# Mutating a nanobody against Rap1a

The target is a Rap1a immunity protein domain-containing protein from Enterobacteriaceae.

Target sequence: MSADRFAKAWLSKTNERERIKANMYLLGVVDASEGTAWCKGRPFLPNTLHEFLYSRFANLSKQQGDERASKIIIDGMKELRPCKKESDK

Starting nanobody, numbered sequentially along the chain: QVQLVETGGGLVQAGGSLRLSCAASGNISAFNSLGWYRQAPGKQRELVAAIFLSGSIYYADSVQGRFTISRDNAKNAVYLQMNSLTPEDTAVYFCNANWRRGGPSSGKYNYWGQGTQVTVSS

Structure prediction before any mutation:
């Protein structure tokens, strides 16, 4: 889905159903990209992922709004949990 | 416009300590996050520690228990106390600040310092 559509749902203050759907999308992207784009470590605290990614979706440029939400999520995960052997690849 | 200036980097022996400081200039009345990133040659930049607007603090797994991030609101400054340093901590360390909402200046919401080198010898 587009980053703009994801942000509207995920940051919604009034629509819990849309927040839940957006959160399931986020978790699906994170799960599917583990080991290829970013690497597993100790479990995240419940709020860490939300806090880290929140500002990225709260500050979308018009250009970023048309990008895939999954790209922005994965780019953030690379900064949060880079693979130890990233430089070897 | 905002400028971030890092100080406190240098050369230190393994097991030693350093304290990094980041002073902000310009109008930074509200950050969404304040933090430290690092990048070693040939590696991807990684988040080391962050303070979020909520008051929550994040540390990377590799530094948990050894590094402490703090903030001085009166001085508009962020600090990183680095203890028990190892050669794997060798990197350029960057101060980062971003806004919860981007300003009207072309979506500029994310600011970086020029970086300070930390080198840990064995």
């Amino acid at each position: 889905m587009s980053a703009d559509r994801f942000a509207k749902a995920w940051l919604s203050k009034t629509n819990e159903r849309e927040r839940i759907k957006a959160n399931m999308y986020l978790l699906g992207v994170v799960d599917a990209s583990e080991g290829t784009a970013w690497c597993k470590g100790r479990p995240f605290l419940p709020n860490t992922l939300h806090e880290f990614l929140y500002s990225r979706f709260a500050n979308l440029s018009k250009q970023q709004g048309d990008e895939r939400a999954s790209k922005i999520i994965i780019d953030g995960m690379k900064e949060l949990r880079p693979c130890k052997k990233e430089s070897d690849k | 416009q905002v400028q971030l200036v890092e100080t406190g980097g240098g050369l230190v022996q393994a097991g030693g300590s350093l304290r990094l400081s980041c002073a902000a200039s310009g109008n930074i009345s509200a950050f969404n996050s304040l933090g430290w990133y690092r990048q070693a040659p040939g590696k991807q930049r990684e988040l080391v520690a962050a303070i979020f607007l909520s008051g929550s603090i994040y540390y990377a797994d590799s530094v948990q228990g050894r590094f402490t991030i703090s903030r001085d609101n009166a001085k508009n400054a962020v600090y990183l106390q680095m203890n028990s340093l190892t050669p794997e901590d060798t990197a350029v360390y960057f101060c980062n600040a971003n806004w919860r909402r981007g300003g009207p200046s072309s979506g500029k919401y994310n600011y970086w310092g020029q970086g300070t080198q930390v080198t840990v010898s064995s």

All structures and binding outcomes here are computed predictions, not measurements.

## Y58F

The binder's Tyr58, in CDR2, rests against target Thr48 and Leu80. Does Y58F weaken or strengthen predicted binding?

It strengthens it, making this variant the current lead. Phe58 keeps those contacts and adds target Phe44 and Arg81, although a few contacts elsewhere lapse. Without its hydroxyl, the ring probably settles more easily into this largely nonpolar patch.

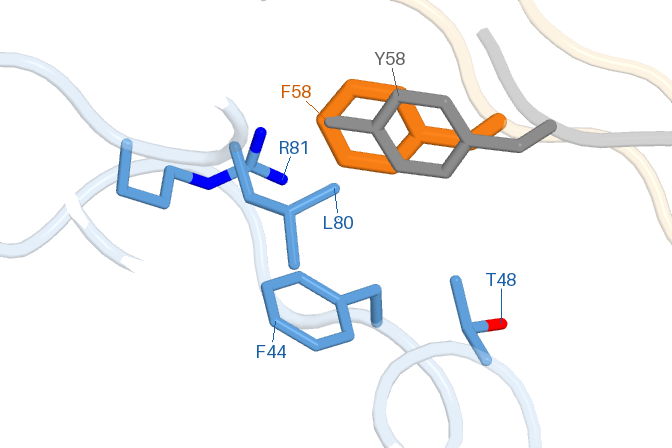
Y58F beside target Phe44, Thr48, Leu80 and Arg81, with the old side chain gray, the new one orange and target residues blue. In every panel, a dashed line is a polar contact in that particular model; the text counts only contacts that most of the models share.

## S56N

The binder's Ser56, in CDR2, only grazes target Asn47 and Glu51. Is complex formation favored or disfavored by S56N?

It is predicted to be favored, and the mutation is kept. Asn56 hydrogen-bonds to Glu51, its longer side chain apparently bringing a donor within reach of the carboxylate.

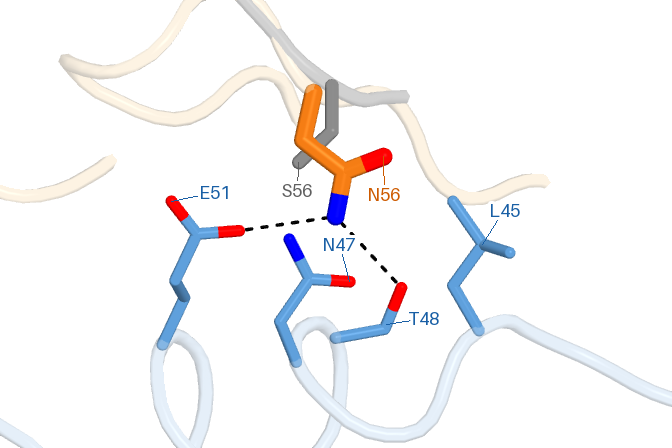
S56N with target Leu45, Asn47, Thr48 and Glu51.

## F58T

The binder's Phe58 nestles against target Phe44, Thr48, Leu80 and Arg81. After F58T, should the binder attach better than the current lead?

No, it is predicted to attach far less well, so Phe58 stays. Thr58 touches only Thr48 and seems too small to fill the ring's place.

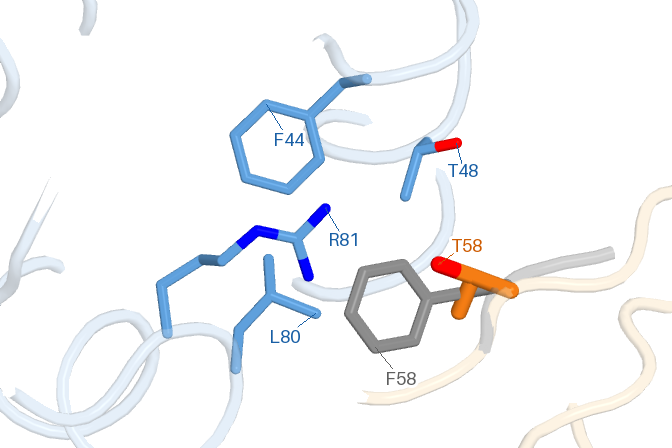
F58T with target Phe44, Thr48, Leu80 and Arg81.

## W99H

The binder's Trp99, in CDR3, hydrogen-bonds through its backbone to target Ser55. True or false: W99H would boost affinity.

False; predicted affinity stays about level, and the mutation is dropped. His99 makes the same bond, which needs no particular side chain.

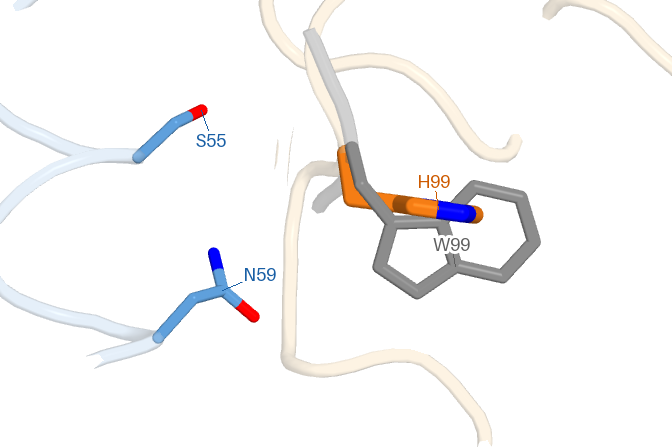
W99H with target Ser55 and Asn59.

## W99L and P104G

In the binder's CDR3, Trp99 has its backbone bond to target Ser55, while Pro104 makes no lasting target contact. Do W99L and P104G together weaken or strengthen binding?

They strengthen predicted binding, and both join the current lead. Leu99 keeps the bond and Gly104 stays clear of the target, so the contacts do not explain the gain. Neither mutation can be credited alone.

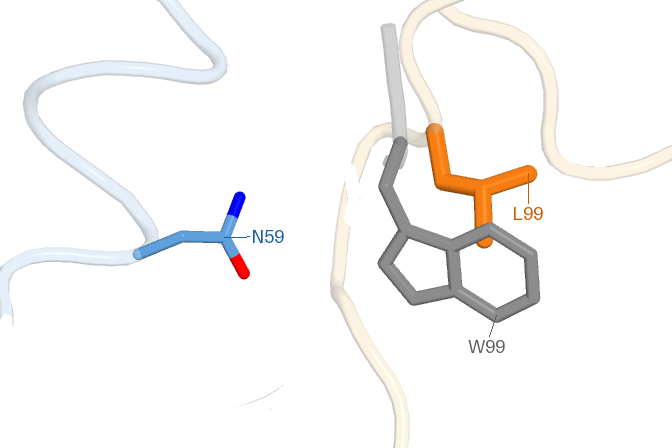
W99L with target Asn59.

## N98R

The binder's Asn98, in CDR3, brushes target Ser55. Is complex formation favored or disfavored by N98R?

Neither; predicted formation is essentially unaffected, and Asn98 stays. Arg98 lies near target Arg56, where its positive charge meets another and presumably has little to gain.

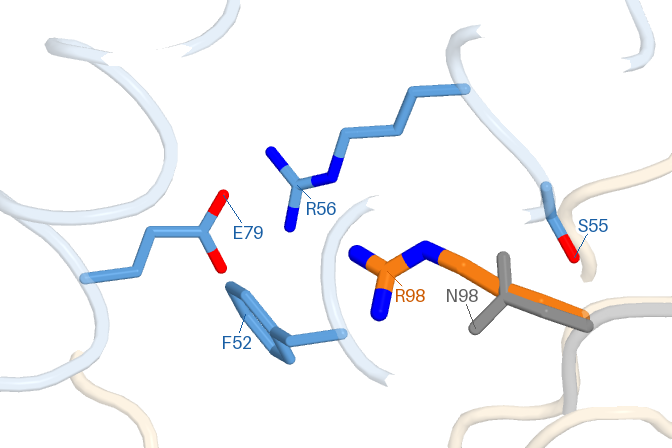
N98R with target Phe52, Ser55, Arg56 and Glu79.

## F52W and N56W

In the binder's CDR2, Phe52 lies against target Thr48, Glu51 and Phe52, and Asn56 bonds to Glu51. After F52W and N56W, should the binder attach better?

No, predicted attachment is far poorer, and both are discarded. The variant cannot be placed reliably on the target. The bulky indoles may crowd the target helix, and the asparagine's donor is gone, but this step cannot apportion blame.

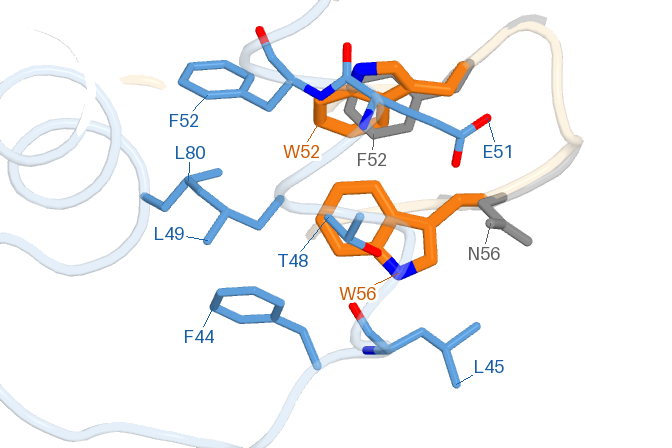
F52W and N56W laid onto the earlier design's pose, with target Phe44, Leu45, Thr48, Leu49, Glu51, Phe52 and Leu80.

## L53H and Y109Q

The binder's Leu53, in CDR2, skims target Glu51, while its Tyr109, in CDR3, lies across target Ser55, Arg56 and Asn59. True or false: L53H with Y109Q would boost affinity.

False; predicted affinity goes down, and neither is kept. His53 has no persistent contact. Gln109 touches Asn59 and bonds to its backbone but leaves Ser55 and Arg56, and binder Leu99 and Arg100 each lose a hydrogen bond. Losing the broad ring is a plausible cause, though it is not isolated here.

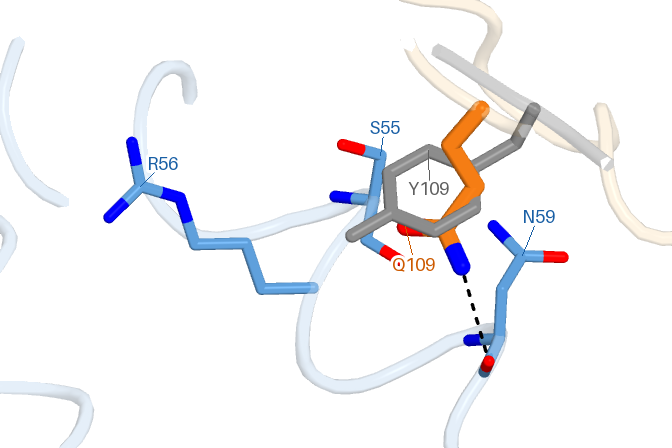
Y109Q with target Ser55, Arg56 and Asn59.

## L53D

The binder's Leu53 has only that glancing contact with target Glu51. Does L53D weaken or strengthen binding?

Neither; predicted binding is roughly steady, and Leu53 stays. Asp53 does not engage the target, and binder Arg100 loses its bond to target Tyr54 without evident cost. Position 53 seems peripheral.

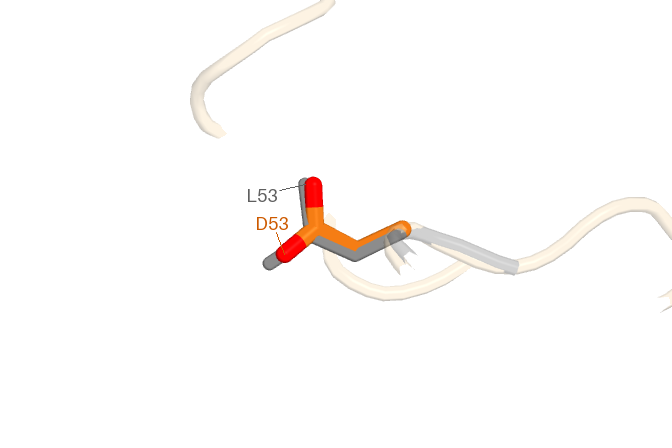
L53D, with no target residue close enough to be drawn.

## F58L

The binder's Phe58 covers target Phe44, Thr48, Leu80 and Arg81. Is complex formation favored or disfavored by F58L?

It is strongly disfavored in the prediction, so the current lead stands. Leu58 retains Thr48 and Leu80 but misses Phe44 and Arg81. Being hydrophobic is apparently not enough without the ring's reach and flat face.

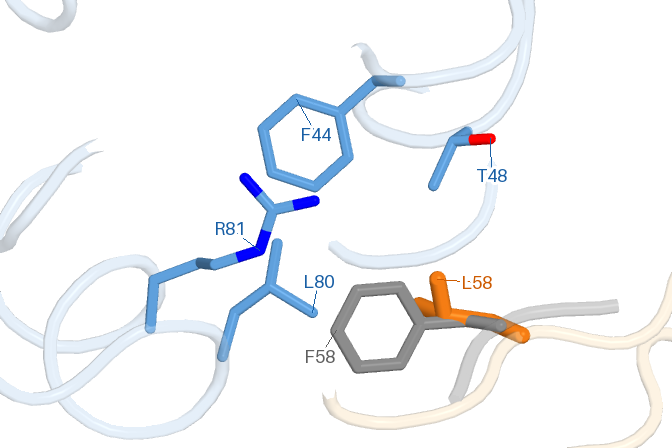
F58L with target Phe44, Thr48, Leu80 and Arg81.

## F58Y and Y109E

The binder's Phe58 occupies the patch around target Phe44 and Leu80, and its Tyr109 spans target Ser55, Arg56 and Asn59. After F58Y and Y109E, should the binder attach better?

No, it is expected to attach far less well, and both are rejected. The binder shifts on the target, with Tyr58 touching only Thr48 and Leu80 and Glu109 hardly reaching Asn59. Tyr58 was already less favorable than phenylalanine, and glutamate forms no salt bridge with Arg56, so both may contribute.

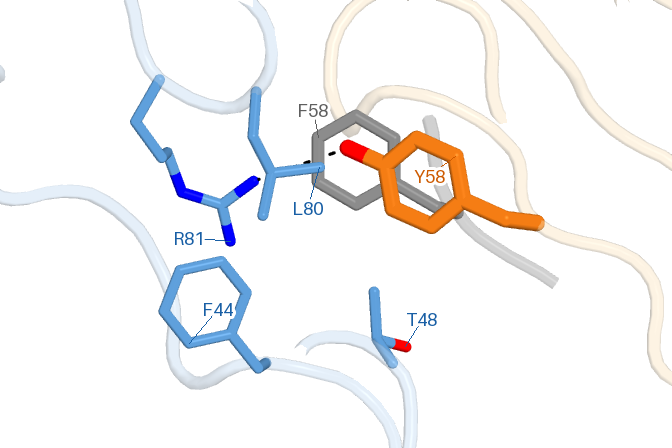
F58Y with target Phe44, Thr48, Leu80 and Arg81.

## L34M

The binder's Leu34, in CDR1, has no sustained contact with the target. True or false: L34M would boost affinity.

False; computed affinity hardly moves, and Leu34 stays. Met34 is likewise out of contact, and although binder Phe52 slips off target Thr48, this conservative swap seems tolerated.

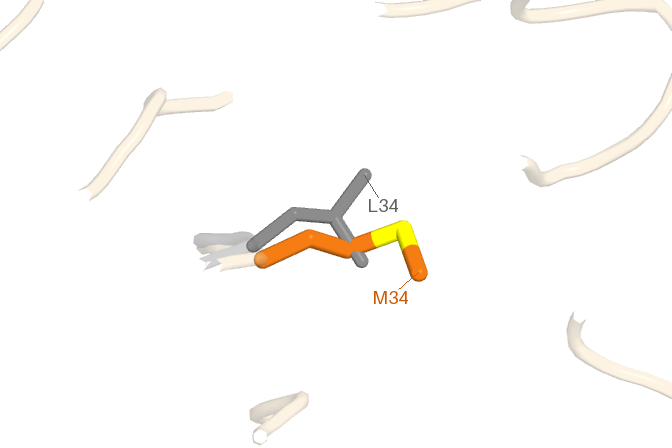
L34M, with no target residue near enough to be drawn.

## F58M

The ring of the binder's Phe58 meets target Phe44, Thr48, Leu80 and Arg81. Does F58M weaken or strengthen binding?

It greatly weakens predicted binding, and Phe58 remains. Met58 reaches all but Arg81, a contact that only phenylalanine has made from this position. A flexible chain probably cannot match the fit of a rigid, nonpolar ring.

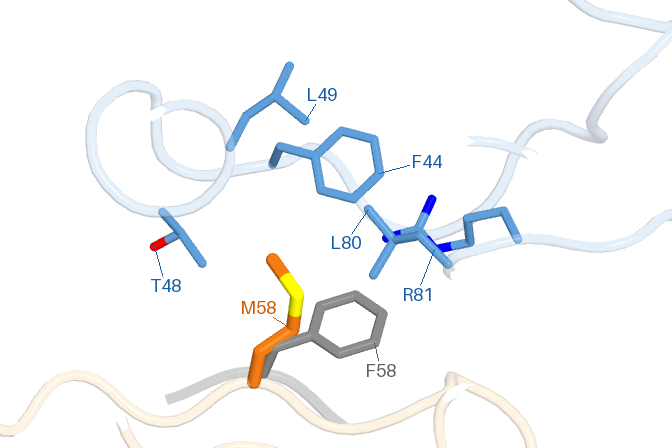
F58M with target Phe44, Thr48, Leu49, Leu80 and Arg81.

## I57T

The binder's Ile57, in CDR2, makes no stable contact with the target. Is complex formation favored or disfavored by I57T?

Neither; modeled formation is about the same, and Ile57 stays. Thr57 is also out of contact, which likely explains why its added polarity matters little.

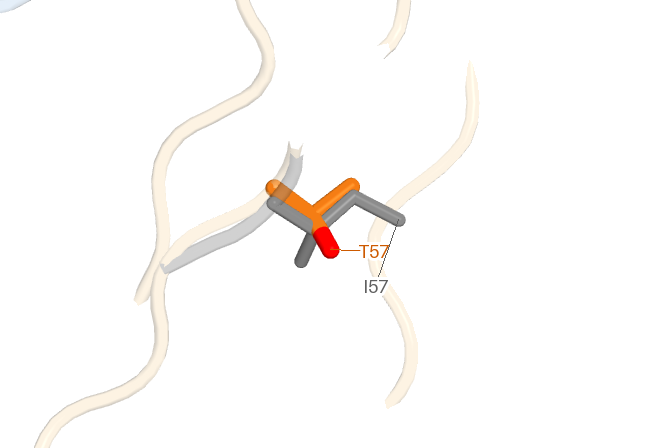
I57T, with no target residue within drawing range.

## S54L and Y109F

The binder's Ser54, in CDR2, hydrogen-bonds to target Glu51, and its Tyr109 leans on target Ser55, Arg56 and Asn59. After S54L and Y109F, should the binder attach better?

No, it is predicted to attach less well, and neither is carried forward. Leu54 touches Glu51 but has no side-chain donor to offer it, while Phe109 keeps Ser55 and Asn59 but loses Arg56. Either missing hydroxyl could be responsible.

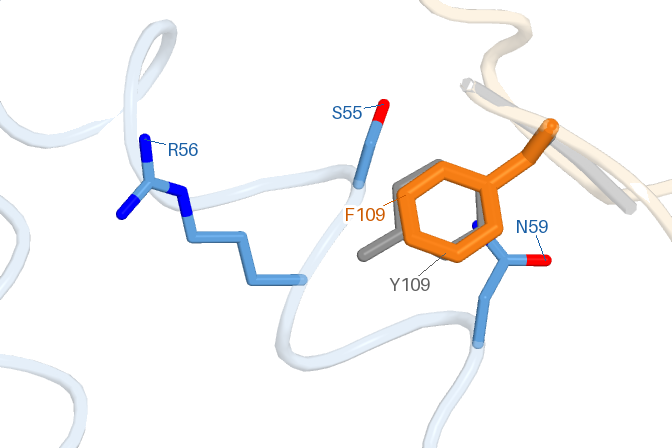
Y109F with target Ser55, Arg56 and Asn59.

## F52W and Y109T

The binder's Phe52 sits against target Thr48, Glu51 and Phe52, and its Tyr109 against target Ser55, Arg56 and Asn59. True or false: F52W with Y109T would boost affinity.

False; predicted affinity falls sharply, and the current lead is unchanged. No trustworthy bound arrangement emerges. This has happened with both variants carrying Trp52, hinting that it is too large, though each also alters another contacting residue.

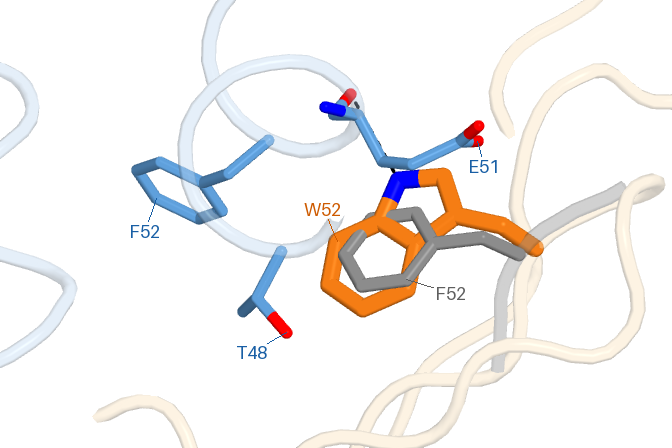
F52W with target Thr48, Glu51 and Phe52.

## Y109R

The binder's Tyr109 stretches over target Ser55, Arg56 and Asn59. Does Y109R weaken or strengthen binding?

It weakens predicted binding by a wide margin, so Tyr109 stays. Arg109 touches only Asn59, and binder Leu99 loses its backbone bond to Ser55. Repulsion from Arg56 may contribute, but no replacement that could be modeled keeps that contact, whatever its charge, suggesting that tyrosine's particular fit matters.

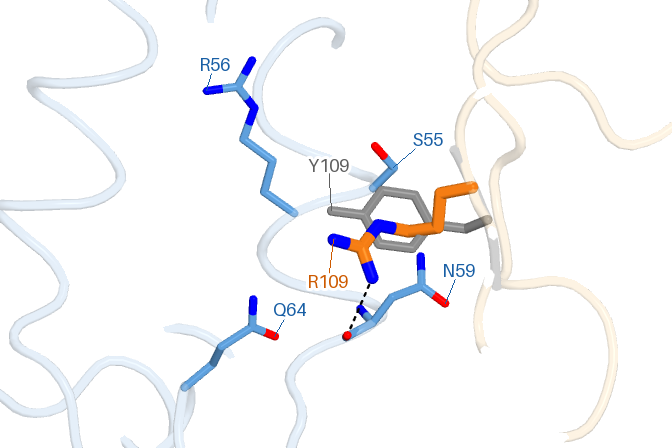
Y109R with target Ser55, Arg56, Asn59 and Gln64.

## The final design

The best design overall carries S56N, Y58F, W99L and P104G. It is predicted to bind far better than the starting nanobody, with a confidently modeled interface.

Final sequence: QVQLVETGGGLVQAGGSLRLSCAASGNISAFNSLGWYRQAPGKQRELVAAIFLSGNIFYADSVQGRFTISRDNAKNAVYLQMNSLTPEDTAVYFCNANLRRGGGSSGKYNYWGQGTQVTVSS

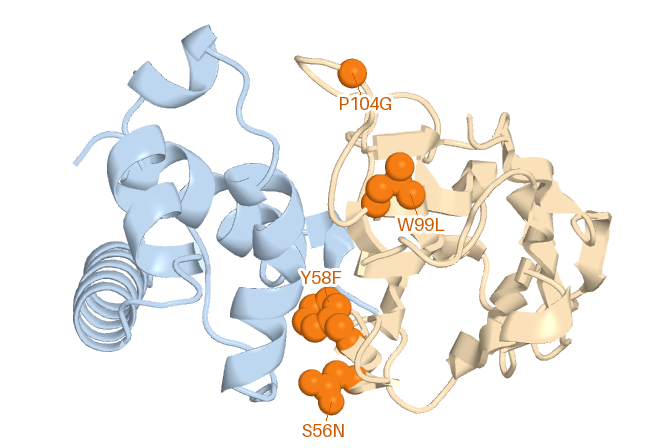
The whole final complex, with the target pale blue, the binder pale orange and side chains that differ from the start as orange spheres.

## What this target wants from a binder

The predictions favor phenylalanine at binder position 58, against target Phe44, Thr48, Leu80 and Arg81; threonine, leucine, methionine and tyrosine all do less well. They also favor tyrosine at binder position 109, across target Ser55, Arg56 and Asn59. Arginine is very costly there, and every paired mutation involving this position also lowers predicted binding.

Target Glu51 appears to want hydrogen-bond donors, supplied by binder Asn56 and Ser54, with binder Phe52 alongside. Bulky replacements in this cluster are best avoided, although they were only tried in pairs.

In CDR3, Leu99 and Gly104 are favored as a pair, and the loop holds target Ser55, Ala58 and Asn59 largely through backbone hydrogen bonds. Other modeled contacts, never varied, include binder Arg100 with target Tyr54, binder Tyr37 with target Glu79, and a salt bridge from binder Asp61 to target Arg81. The single mutations tried at binder positions 34, 53, 57 and 98, which have little or no target contact, leave predicted binding about where it was.